User: The target is propionate kinase from Salmonella enterica.

Target sequence: MTHNIMAINAGSSSLKFQLLAMPQGDMRCQGLIERIGMADAQVTIKTLSQKWQETVPVADHRDAVTLLLEKLLGYQIINSLRDIDGVGHRVAHGGEFFKRLDAGH

Starting antibody Fv, numbered sequentially along each chain: VH: EVQLVESGGGLVQPGGSLRLSCAASGFTFDDYTMHWVRQAPGKGLEWVASIFPALGYTYYADSVKGRFTISADTSKNTAYLQMNSLRAEDTAVYYCARRDLYGIDGLNALLYWGQGTLVTVSS VL: DIQMTQSPSSLSASVGDRVTITCRASQSISYGVAWYQQKPGKAPKLLIYSDSTLQSGVPSRFSGSRSGTDFTLTISSLQPEDFATYYCQQRRSVYLTFGQGTKVEIK

Predicted complex (target, then binder):
Amino acid sequence: MTHNIMAINAGSSSLKFQLLAMPQGDMRCQGLIERIGMADAQVTIKTLSQKWQETVPVADHRDAVTLLLEKLLGYQIINSLRDIDGVGHRVAHGGEFFKRLDAGH
Amino acid sequence: EVQLVESGGGLVQPGGSLRLSCAASGFTFDDYTMHWVRQAPGKGLEWVASIFPALGYTYYADSVKGRFTISADTSKNTAYLQMNSLRAEDTAVYYCARRDLYGIDGLNALLYWGQGTLVTVSS
Amino acid sequence: DIQMTQSPSSLSASVGDRVTITCRASQSISYGVAWYQQKPGKAPKLLIYSDSTLQSGVPSRFSGSRSGTDFTLTISSLQPEDFATYYCQQRRSVYLTFGQGTKVEIK
Repeated sequence: MTHNIMAINAGSSSLKFQLLAMPQGDMRCQGLIERIGMADAQVTIKTLSQKWQETVPVADHRDAVTLLLEKLLGYQIINSLRDIDGVGHRVAHGGEFFKRLDAGH
Repeated sequence: EVQLVESGGGLVQPGGSLRLSCAASGFTFDDYTMHWVRQAPGKGLEWVASIFPALGYTYYADSVKGRFTISADTSKNTAYLQMNSLRAEDTAVYYCARRDLYGIDGLNALLYWGQGTLVTVSS
Repeated sequence: DIQMTQSPSSLSASVGDRVTITCRASQSISYGVAWYQQKPGKAPKLLIYSDSTLQSGVPSRFSGSRSGTDFTLTISSLQPEDFATYYCQQRRSVYLTFGQGTKVEIK
């Protein structure tokens, strides 16, 4: 059975993510939000077939995660947050953001 | 069919408390940021608070910080607004609203609104 | 904080008139402007999002446009059902701000 796992890496002003189909490890989506805290933050999301980029304000890592999930749903990369079976964190700044999402599943 | 139904409004004295509910149906509750927007009699719309239920992230207008608490119970598909230390200027119709999910162009747009519930803060 | 300043605060017009409502943001915004119509005793109804995109079911006489931080709602030929109050709304980061409203009254 395939499980969709979100892997997240947060730096001091950045957030990288991947959405992986496990156990095979196939990447459904990856993304990067840079310059968090600035008016010109850069958001990049891509799949095998499409890439989206934009410049928008992102005030902090909470806003970055919110925007990320809004974009995944809006681009129909996922149909519901329930399609995310788990979240793996590898970060100095990422753990707090996703504890509630894990608990809601 | 998406539905939002507010309840819990009424008459309350200054300094009192009241809890509003927004019962939601017709969509996956966890996926959407839910908003409370209020309108004082004869006045315009004012955003009050928001919650993203999947993350538990909450956001407040400066006018209500420290007095109001937004929360959600995903098992009941219901958002709540706990209003404490109420003041006369909190008198308003309180709406809950949800944005459209099906595009990235309208991330700000509030497509679905409840009917509103009236809160009157008066001696 | 971003301020959304609507003008005029009210106007009187006749059926068939072209009506223009303007909203100015105090600084740049992230997600474009949404426009709402509200009739007395009713919840607001979304008309336009992303500056100029018409919400499904909204008559084509409504249009929106943008020039820098100035945003315009236009009703090309006012109908009896269009007498209402109109609000603009923006988002920056996760925070929302409404304009103060424009009441459109029958002349």

All structures and binding effects here are computational predictions, not measurements.

The first variant combines VH D30Q, Y59L and I104L. How does it fare?

Advisor: The modelled interaction gets much weaker, with no reliable binding pose. In the starting design, VH Asp30 forms a salt bridge with target Arg82, VH Tyr59 hydrogen-bonds to target Thr66, and VH Ile104 rests against target Gly74 and Tyr75. Losing the charge and the hydroxyl could both matter, but their effects cannot be separated. The start remains the incumbent.

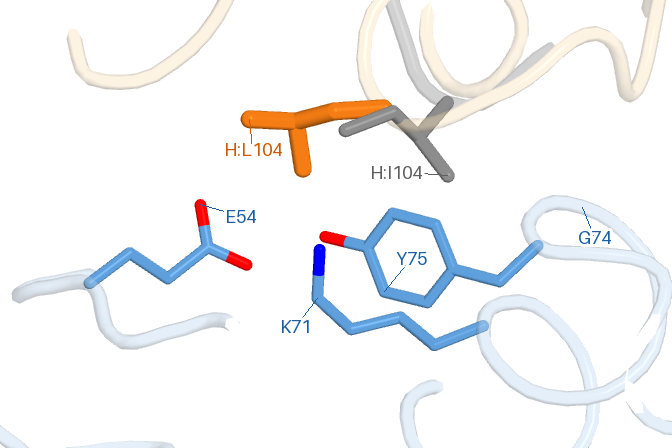
VH I104L near target Gly74 and Tyr75, with the old side chain gray, the new one orange and target residues blue. The close-ups each come from a single predicted structure, whose polar contacts are dashed; some don't hold up in repeat predictions, and the text doesn't count them.

User: What about VH T28S and L107P with VL R91S?

Advisor: Again the modelled interaction is far weaker, and no pose can be trusted. The incumbent's VH Thr28 lies against target Arg82, and its VL Arg91 pairs with target Glu70. Serine cannot supply that charge, while proline may distort CDR-H3, where VH Leu107 only grazes the target.

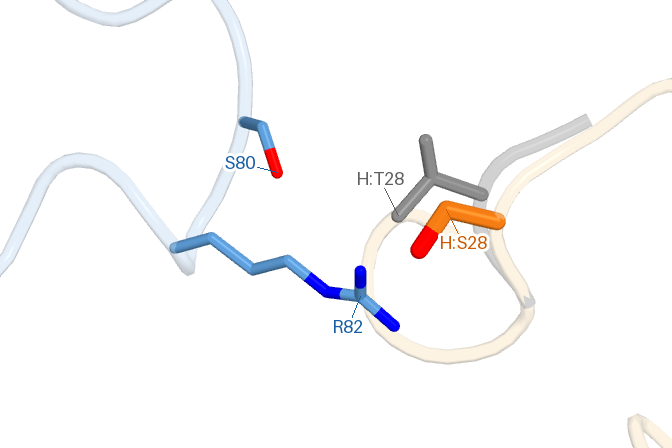
VH T28S laid onto the incumbent's pose, near target Ser80 and Arg82.

User: And VH T28I and L55D with VL R91I?

Advisor: These weaken the modelled interaction. The pose shifts, VH Ile28 only brushes target Arg82, and VL Ile91 gives up the salt bridge. VH Leu55 in CDR-H2 covers target Val65 and Leu69, whereas aspartate hydrogen-bonds to target Thr66 and meets Phe97. A charge is probably a poor exchange for leucine beside that hydrophobic patch.

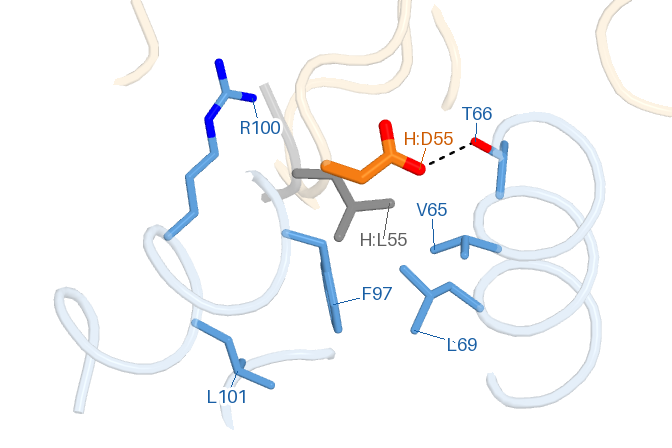
VH L55D among target Val65, Thr66, Leu69 and Phe97.

User: What happens with VH I104L and VL R91G?

Advisor: The modelled interaction gets weaker. VH Leu104 keeps target Tyr75 but loses Gly74, and VL Gly91 has no side chain to offer target Glu70. VH Thr33 picks up a hydrogen bond to that glutamate, and VL Tyr31 and Arg92 gain contacts, apparently without making up the loss.

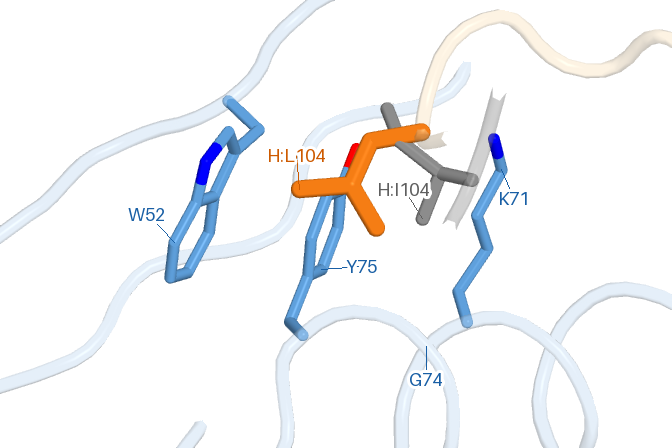
VH I104L beside target Gly74 and Tyr75.

User: How do VL Y31Q and V94I compare with the incumbent?

Advisor: They give a weaker modelled interaction. Both original residues only skim the target, while VL Gln31 settles against target Val56 and Pro57, and VL Ile94 against target Thr66. VH Ile104 loses target Gly74, but with contacts gained at both substituted sites, the decline has no clear explanation.

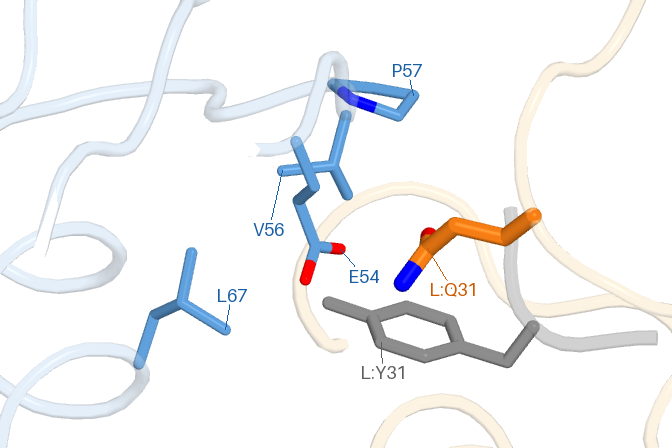
VL Y31Q near target Val56, Pro57 and Leu67.

User: What do VH L101G and VL R91K do?

Advisor: The modelled interaction weakens sharply, leaving no dependable pose. Glycine removes the side chain that VH Leu101 sets against target Leu73, and may loosen CDR-H3. Lysine keeps the charge of VL Arg91 but is shorter and lacks its branched hydrogen-bonding tip, so it may suit target Glu70 less well. Either could contribute.

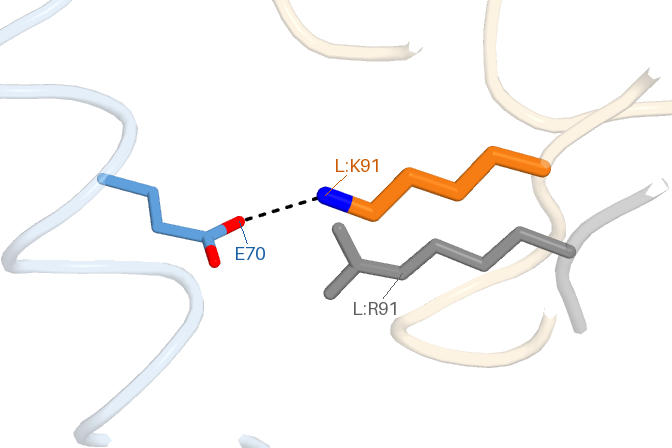
VL R91K with target Glu70.

User: What about VH T58N and L107F?

Advisor: The result is a weaker modelled interaction. VH Asn58, like threonine, only brushes target Arg62. VH Phe107 lies against target Glu70, Lys71 and Gly74 more fully than leucine does, but VH Arg99 loses its packing with target Glu70, and VH Ile104 with target Gly74. The ring may be displacing its CDR-H3 neighbours.

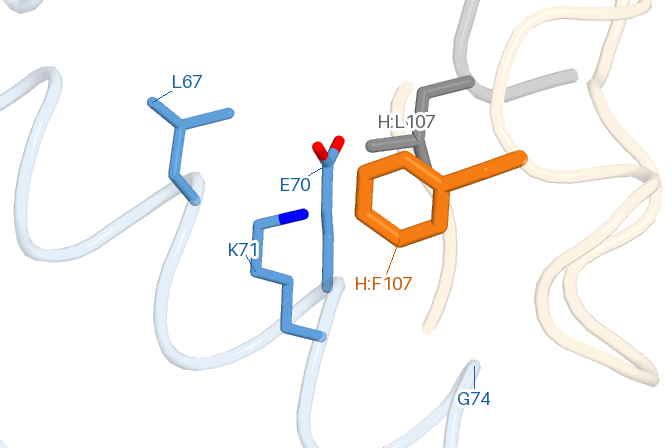
VH L107F near target Glu70, Lys71 and Gly74.

User: Next come VH D31F, VL S30E and VL R91N.

Advisor: Here the modelled interaction is much weaker, with no credible pose. VH Asp31 in CDR-H1 hydrogen-bonds to target Ser80 and the Leu81 backbone, which a phenylalanine side chain cannot do. The VL Arg91 charge also goes, and peripheral VL Ser30 becomes acidic, so the cause is uncertain.

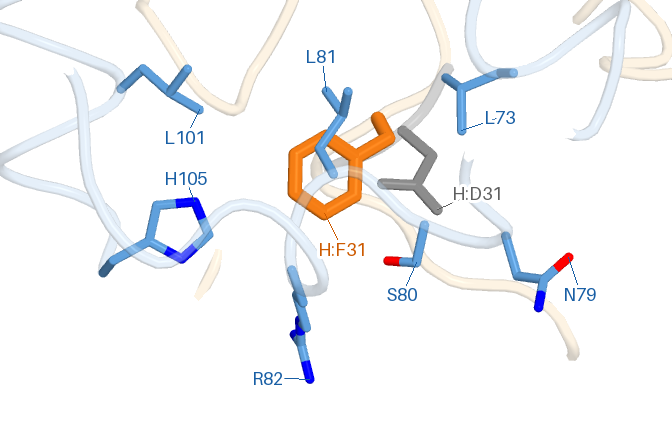
VH D31F laid onto the incumbent's pose, near target Ser80, Leu81 and Arg82.

User: And VH G103L with VL R91E?

Advisor: This pair greatly weakens the modelled interaction, and the pose becomes unreliable. Glutamate at VL 91 would face target Glu70 with a like charge, plausibly turning attraction into repulsion. Leucine also adds bulk where VH Gly103 passes lightly by target Gly74.

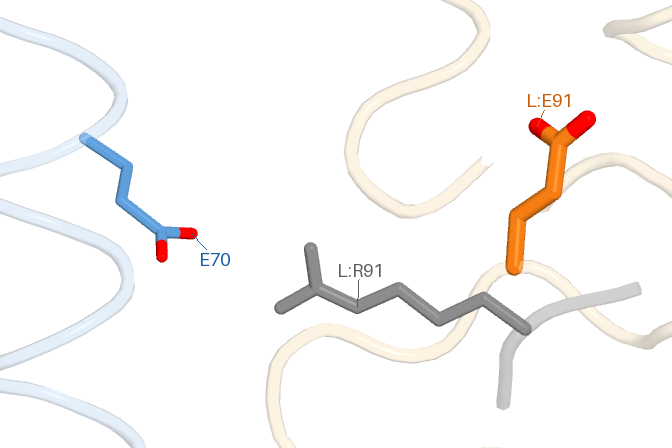
VL R91E with target Glu70.

User: How about VH T58E and I104F with VL R92E?

Advisor: The modelled interaction comes out weaker. VH Glu58 gains a hydrogen bond to target Arg62, though through its backbone. VH Phe104 loses target Tyr75 and hardly reaches Gly74, suggesting that a ring fits there less well than isoleucine. VL Glu92 loses arginine's faint contact with target Ala39 and Pro57.

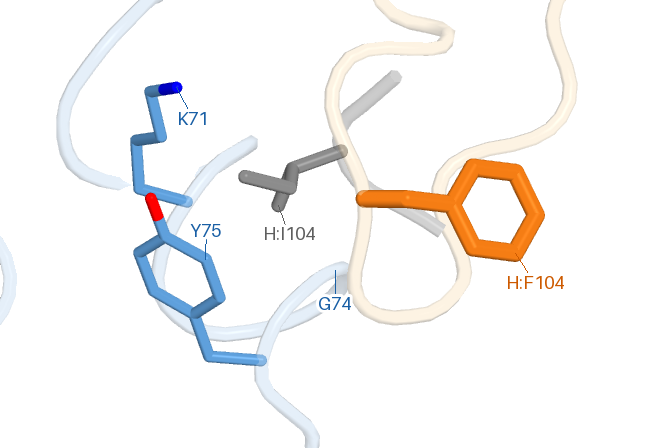
VH I104F near target Gly74 and Tyr75.

User: What follows from VH L101E and VL R92S?

Advisor: A weaker modelled interaction. VH Glu101 only grazes target Leu73, a nonpolar partner likely better matched by leucine. VL Ser92 stays marginal beside target Pro57, and packing against target Glu70 passes from VH Arg99 to VH Leu107.

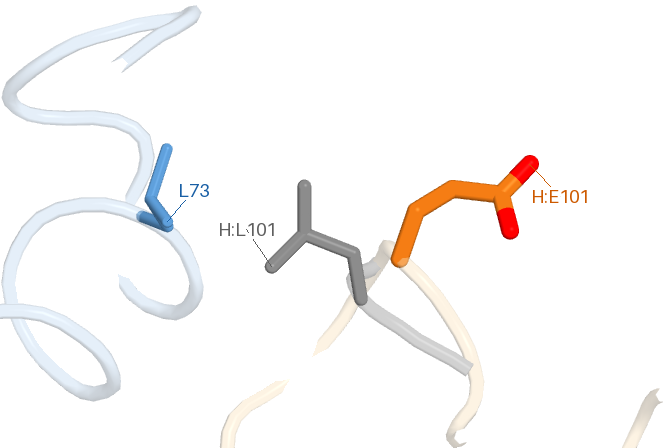
VH L101E beside target Leu73.

User: What about VH G56N, T58I and L101A?

Advisor: Together they make the modelled interaction weaker. VH Asn56 now meets target Arg100, and the VH Ile58 backbone bonds to target Arg62. However, VH Ala101 falls short of target Leu73, and VH Tyr57 loses its hydrogen bond to the target Phe97 backbone. Those losses may outweigh the gains.

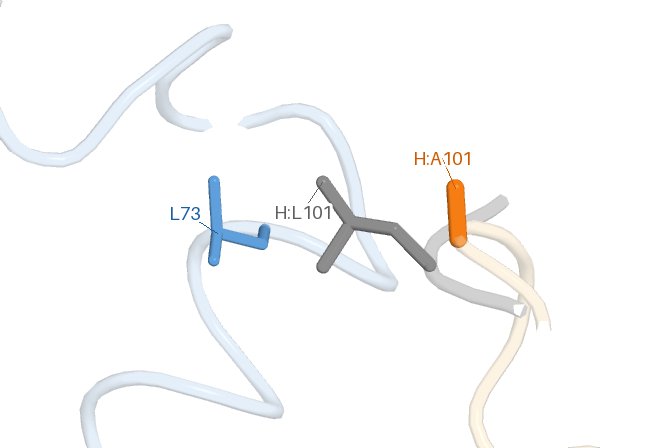
VH L101A beside target Leu73.

User: And VH Y57A and I104F with VL Y31V?

Advisor: The modelled interaction becomes far weaker, without a trustworthy pose. Alanine removes the VH Tyr57 ring that lies against target Arg62 and Phe97, along with its hydrogen bond. That is a reasonable suspect, since earlier variants keep a pose with VH Phe104 or without VL Tyr31, but it is not isolated.

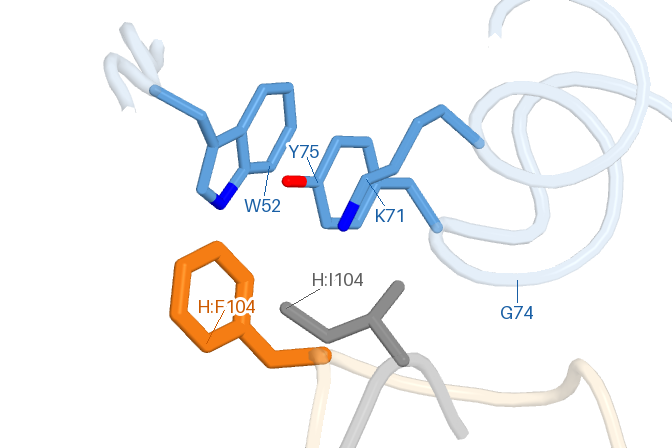
VH I104F near target Lys71, Gly74 and Tyr75.

User: What do VH A54Y and VL R92Y do?

Advisor: The modelled interaction gets stronger. VH Ala54 offers a backbone hydrogen bond to target Leu101, whereas tyrosine nestles against target Leu69, Leu81 and Leu101. VL Tyr92 rests on target Pro57, which arginine only skims, and VH Tyr59 gains contacts with target Arg62 and Asp63. Both new rings plausibly help by covering nonpolar surface. This variant becomes the incumbent.

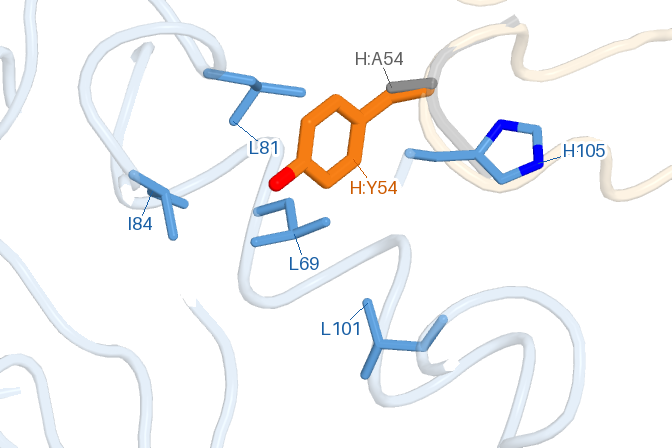
VH A54Y among target Leu69, Leu81 and Leu101.

User: On that background, what about VH R99Y and VL Y31I?

Advisor: The modelled interaction weakens. VH Arg99 in CDR-H3 forms a salt bridge with target Glu70, while tyrosine finds no lasting partner. VL Ile31 keeps tyrosine's contact with target Val56 and adds Pro57, so the lost charge seems the likelier cause. Neither substitution is kept.

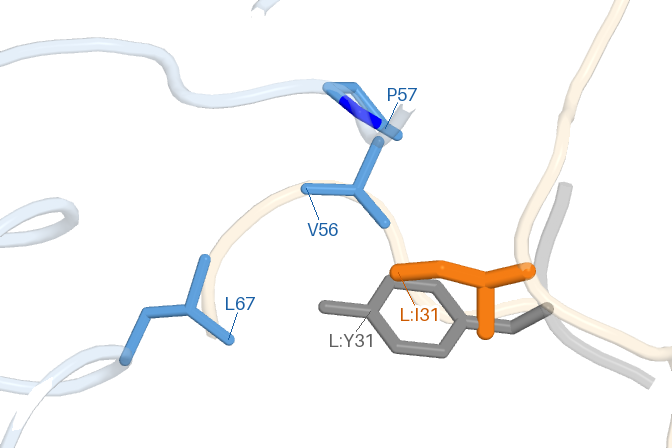
VL Y31I near target Val56 and Pro57.

User: And VH G103N and L107Y with VL S93V?

Advisor: These strengthen the modelled interaction, and all three enter the new incumbent. VH Leu107 only brushes the target, but tyrosine lies along target Lys71 and hydrogen-bonds to it and Glu54. Its hydroxyl may supply what phenylalanine lacks here, although the other substitutions differ.

VL Val93 trades serine's hydrogen bonds to target Ala59 and Asp63 for packing against target Asp63 and Thr66. VH Asn103, like glycine, makes no persistent contact, yet neighbouring VH Tyr102 gains hydrogen bonds to target Gln76 and Asn79. No single substitution can take the credit.

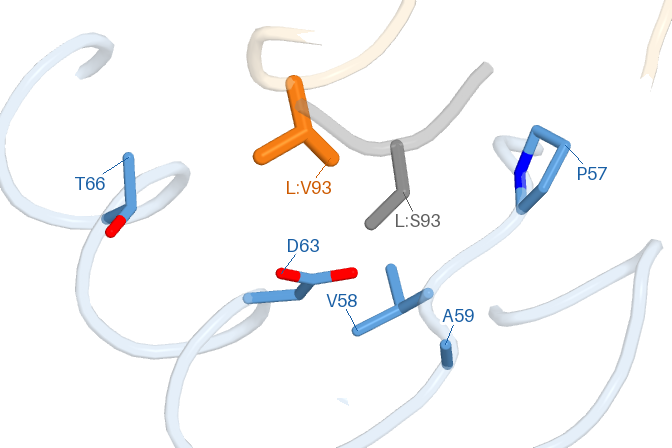
VL S93V near target Ala59, Asp63 and Thr66.

User: What about VH Y54A, Y102G and N108Y?

Advisor: The modelled interaction is weaker than the incumbent's, so none is kept. VH Ala54 gives up the packing against target Leu69, Leu81 and Leu101, and VH Gly102 loses the bonds to target Gln76 and Asn79. Neither residue at VH 108 engages the target consistently. This fits a useful role for the two removed tyrosines without separating them.

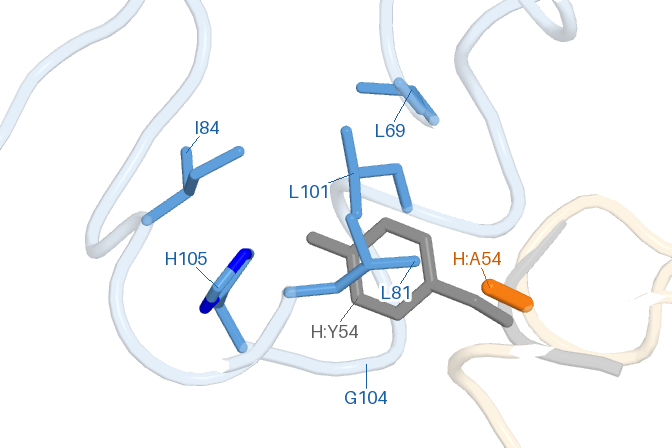
VH Y54A near target Leu69, Leu81 and Leu101.

User: Which design is best overall?

Advisor: The incumbent carrying VH A54Y, G103N and L107Y with VL R92Y and S93V. Its modelled interaction is much stronger than the start's, and its interface is confidently predicted.

Final sequence: VH: EVQLVESGGGLVQPGGSLRLSCAASGFTFDDYTMHWVRQAPGKGLEWVASIFPYLGYTYYADSVKGRFTISADTSKNTAYLQMNSLRAEDTAVYYCARRDLYNIDGYNALLYWGQGTLVTVSS VL: DIQMTQSPSSLSASVGDRVTITCRASQSISYGVAWYQQKPGKAPKLLIYSDSTLQSGVPSRFSGSRSGTDFTLTISSLQPEDFATYYCQQRYVVYLTFGQGTKVEIK

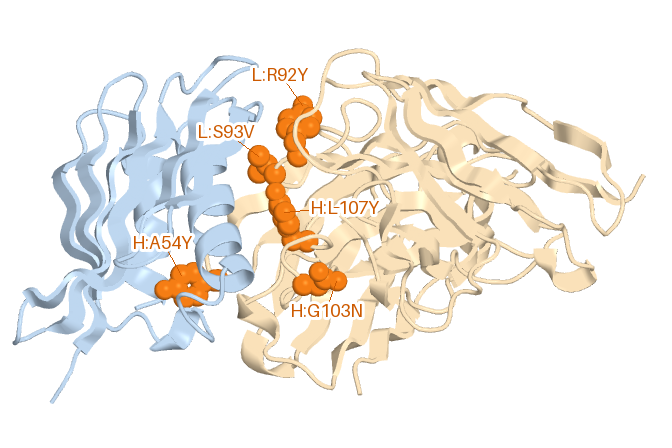
The final complex, with the target pale blue, the binder pale orange and side chains that differ from the start as orange spheres.

User: What does this target want from a binder?

Advisor: The predictions favor aromatic and aliphatic side chains over its hydrophobic patch: VH Phe52, Tyr54 and Leu55 around target Val65, Leu69, Leu81 and Leu101, with VH Tyr57 against target Phe97. VH Leu101 suits target Leu73, VH Ile104 suits target Gly74 and Tyr75, and VL Tyr92 covers target Val56 and Pro57.

They also favor matched polar partners: VH Asp30 for target Arg82, VH Asp31 for target Ser80 and Leu81, VH Tyr59 for target Thr66, and VH Tyr107 for target Glu54 and Lys71. Target Glu70 takes a salt bridge from VL Arg91 and, in the final design, a hydrogen bond to its backbone from VH Arg99.

Since substitutions always come in groups, the cautions are inferences. The predictions argue against replacing either arginine, putting acids at VH 55 or 101, shrinking VH 54, 57 or 101, or exchanging VH Ile104 for leucine or phenylalanine. Added contacts alone do not ensure stronger predicted binding, especially when established ones are lost.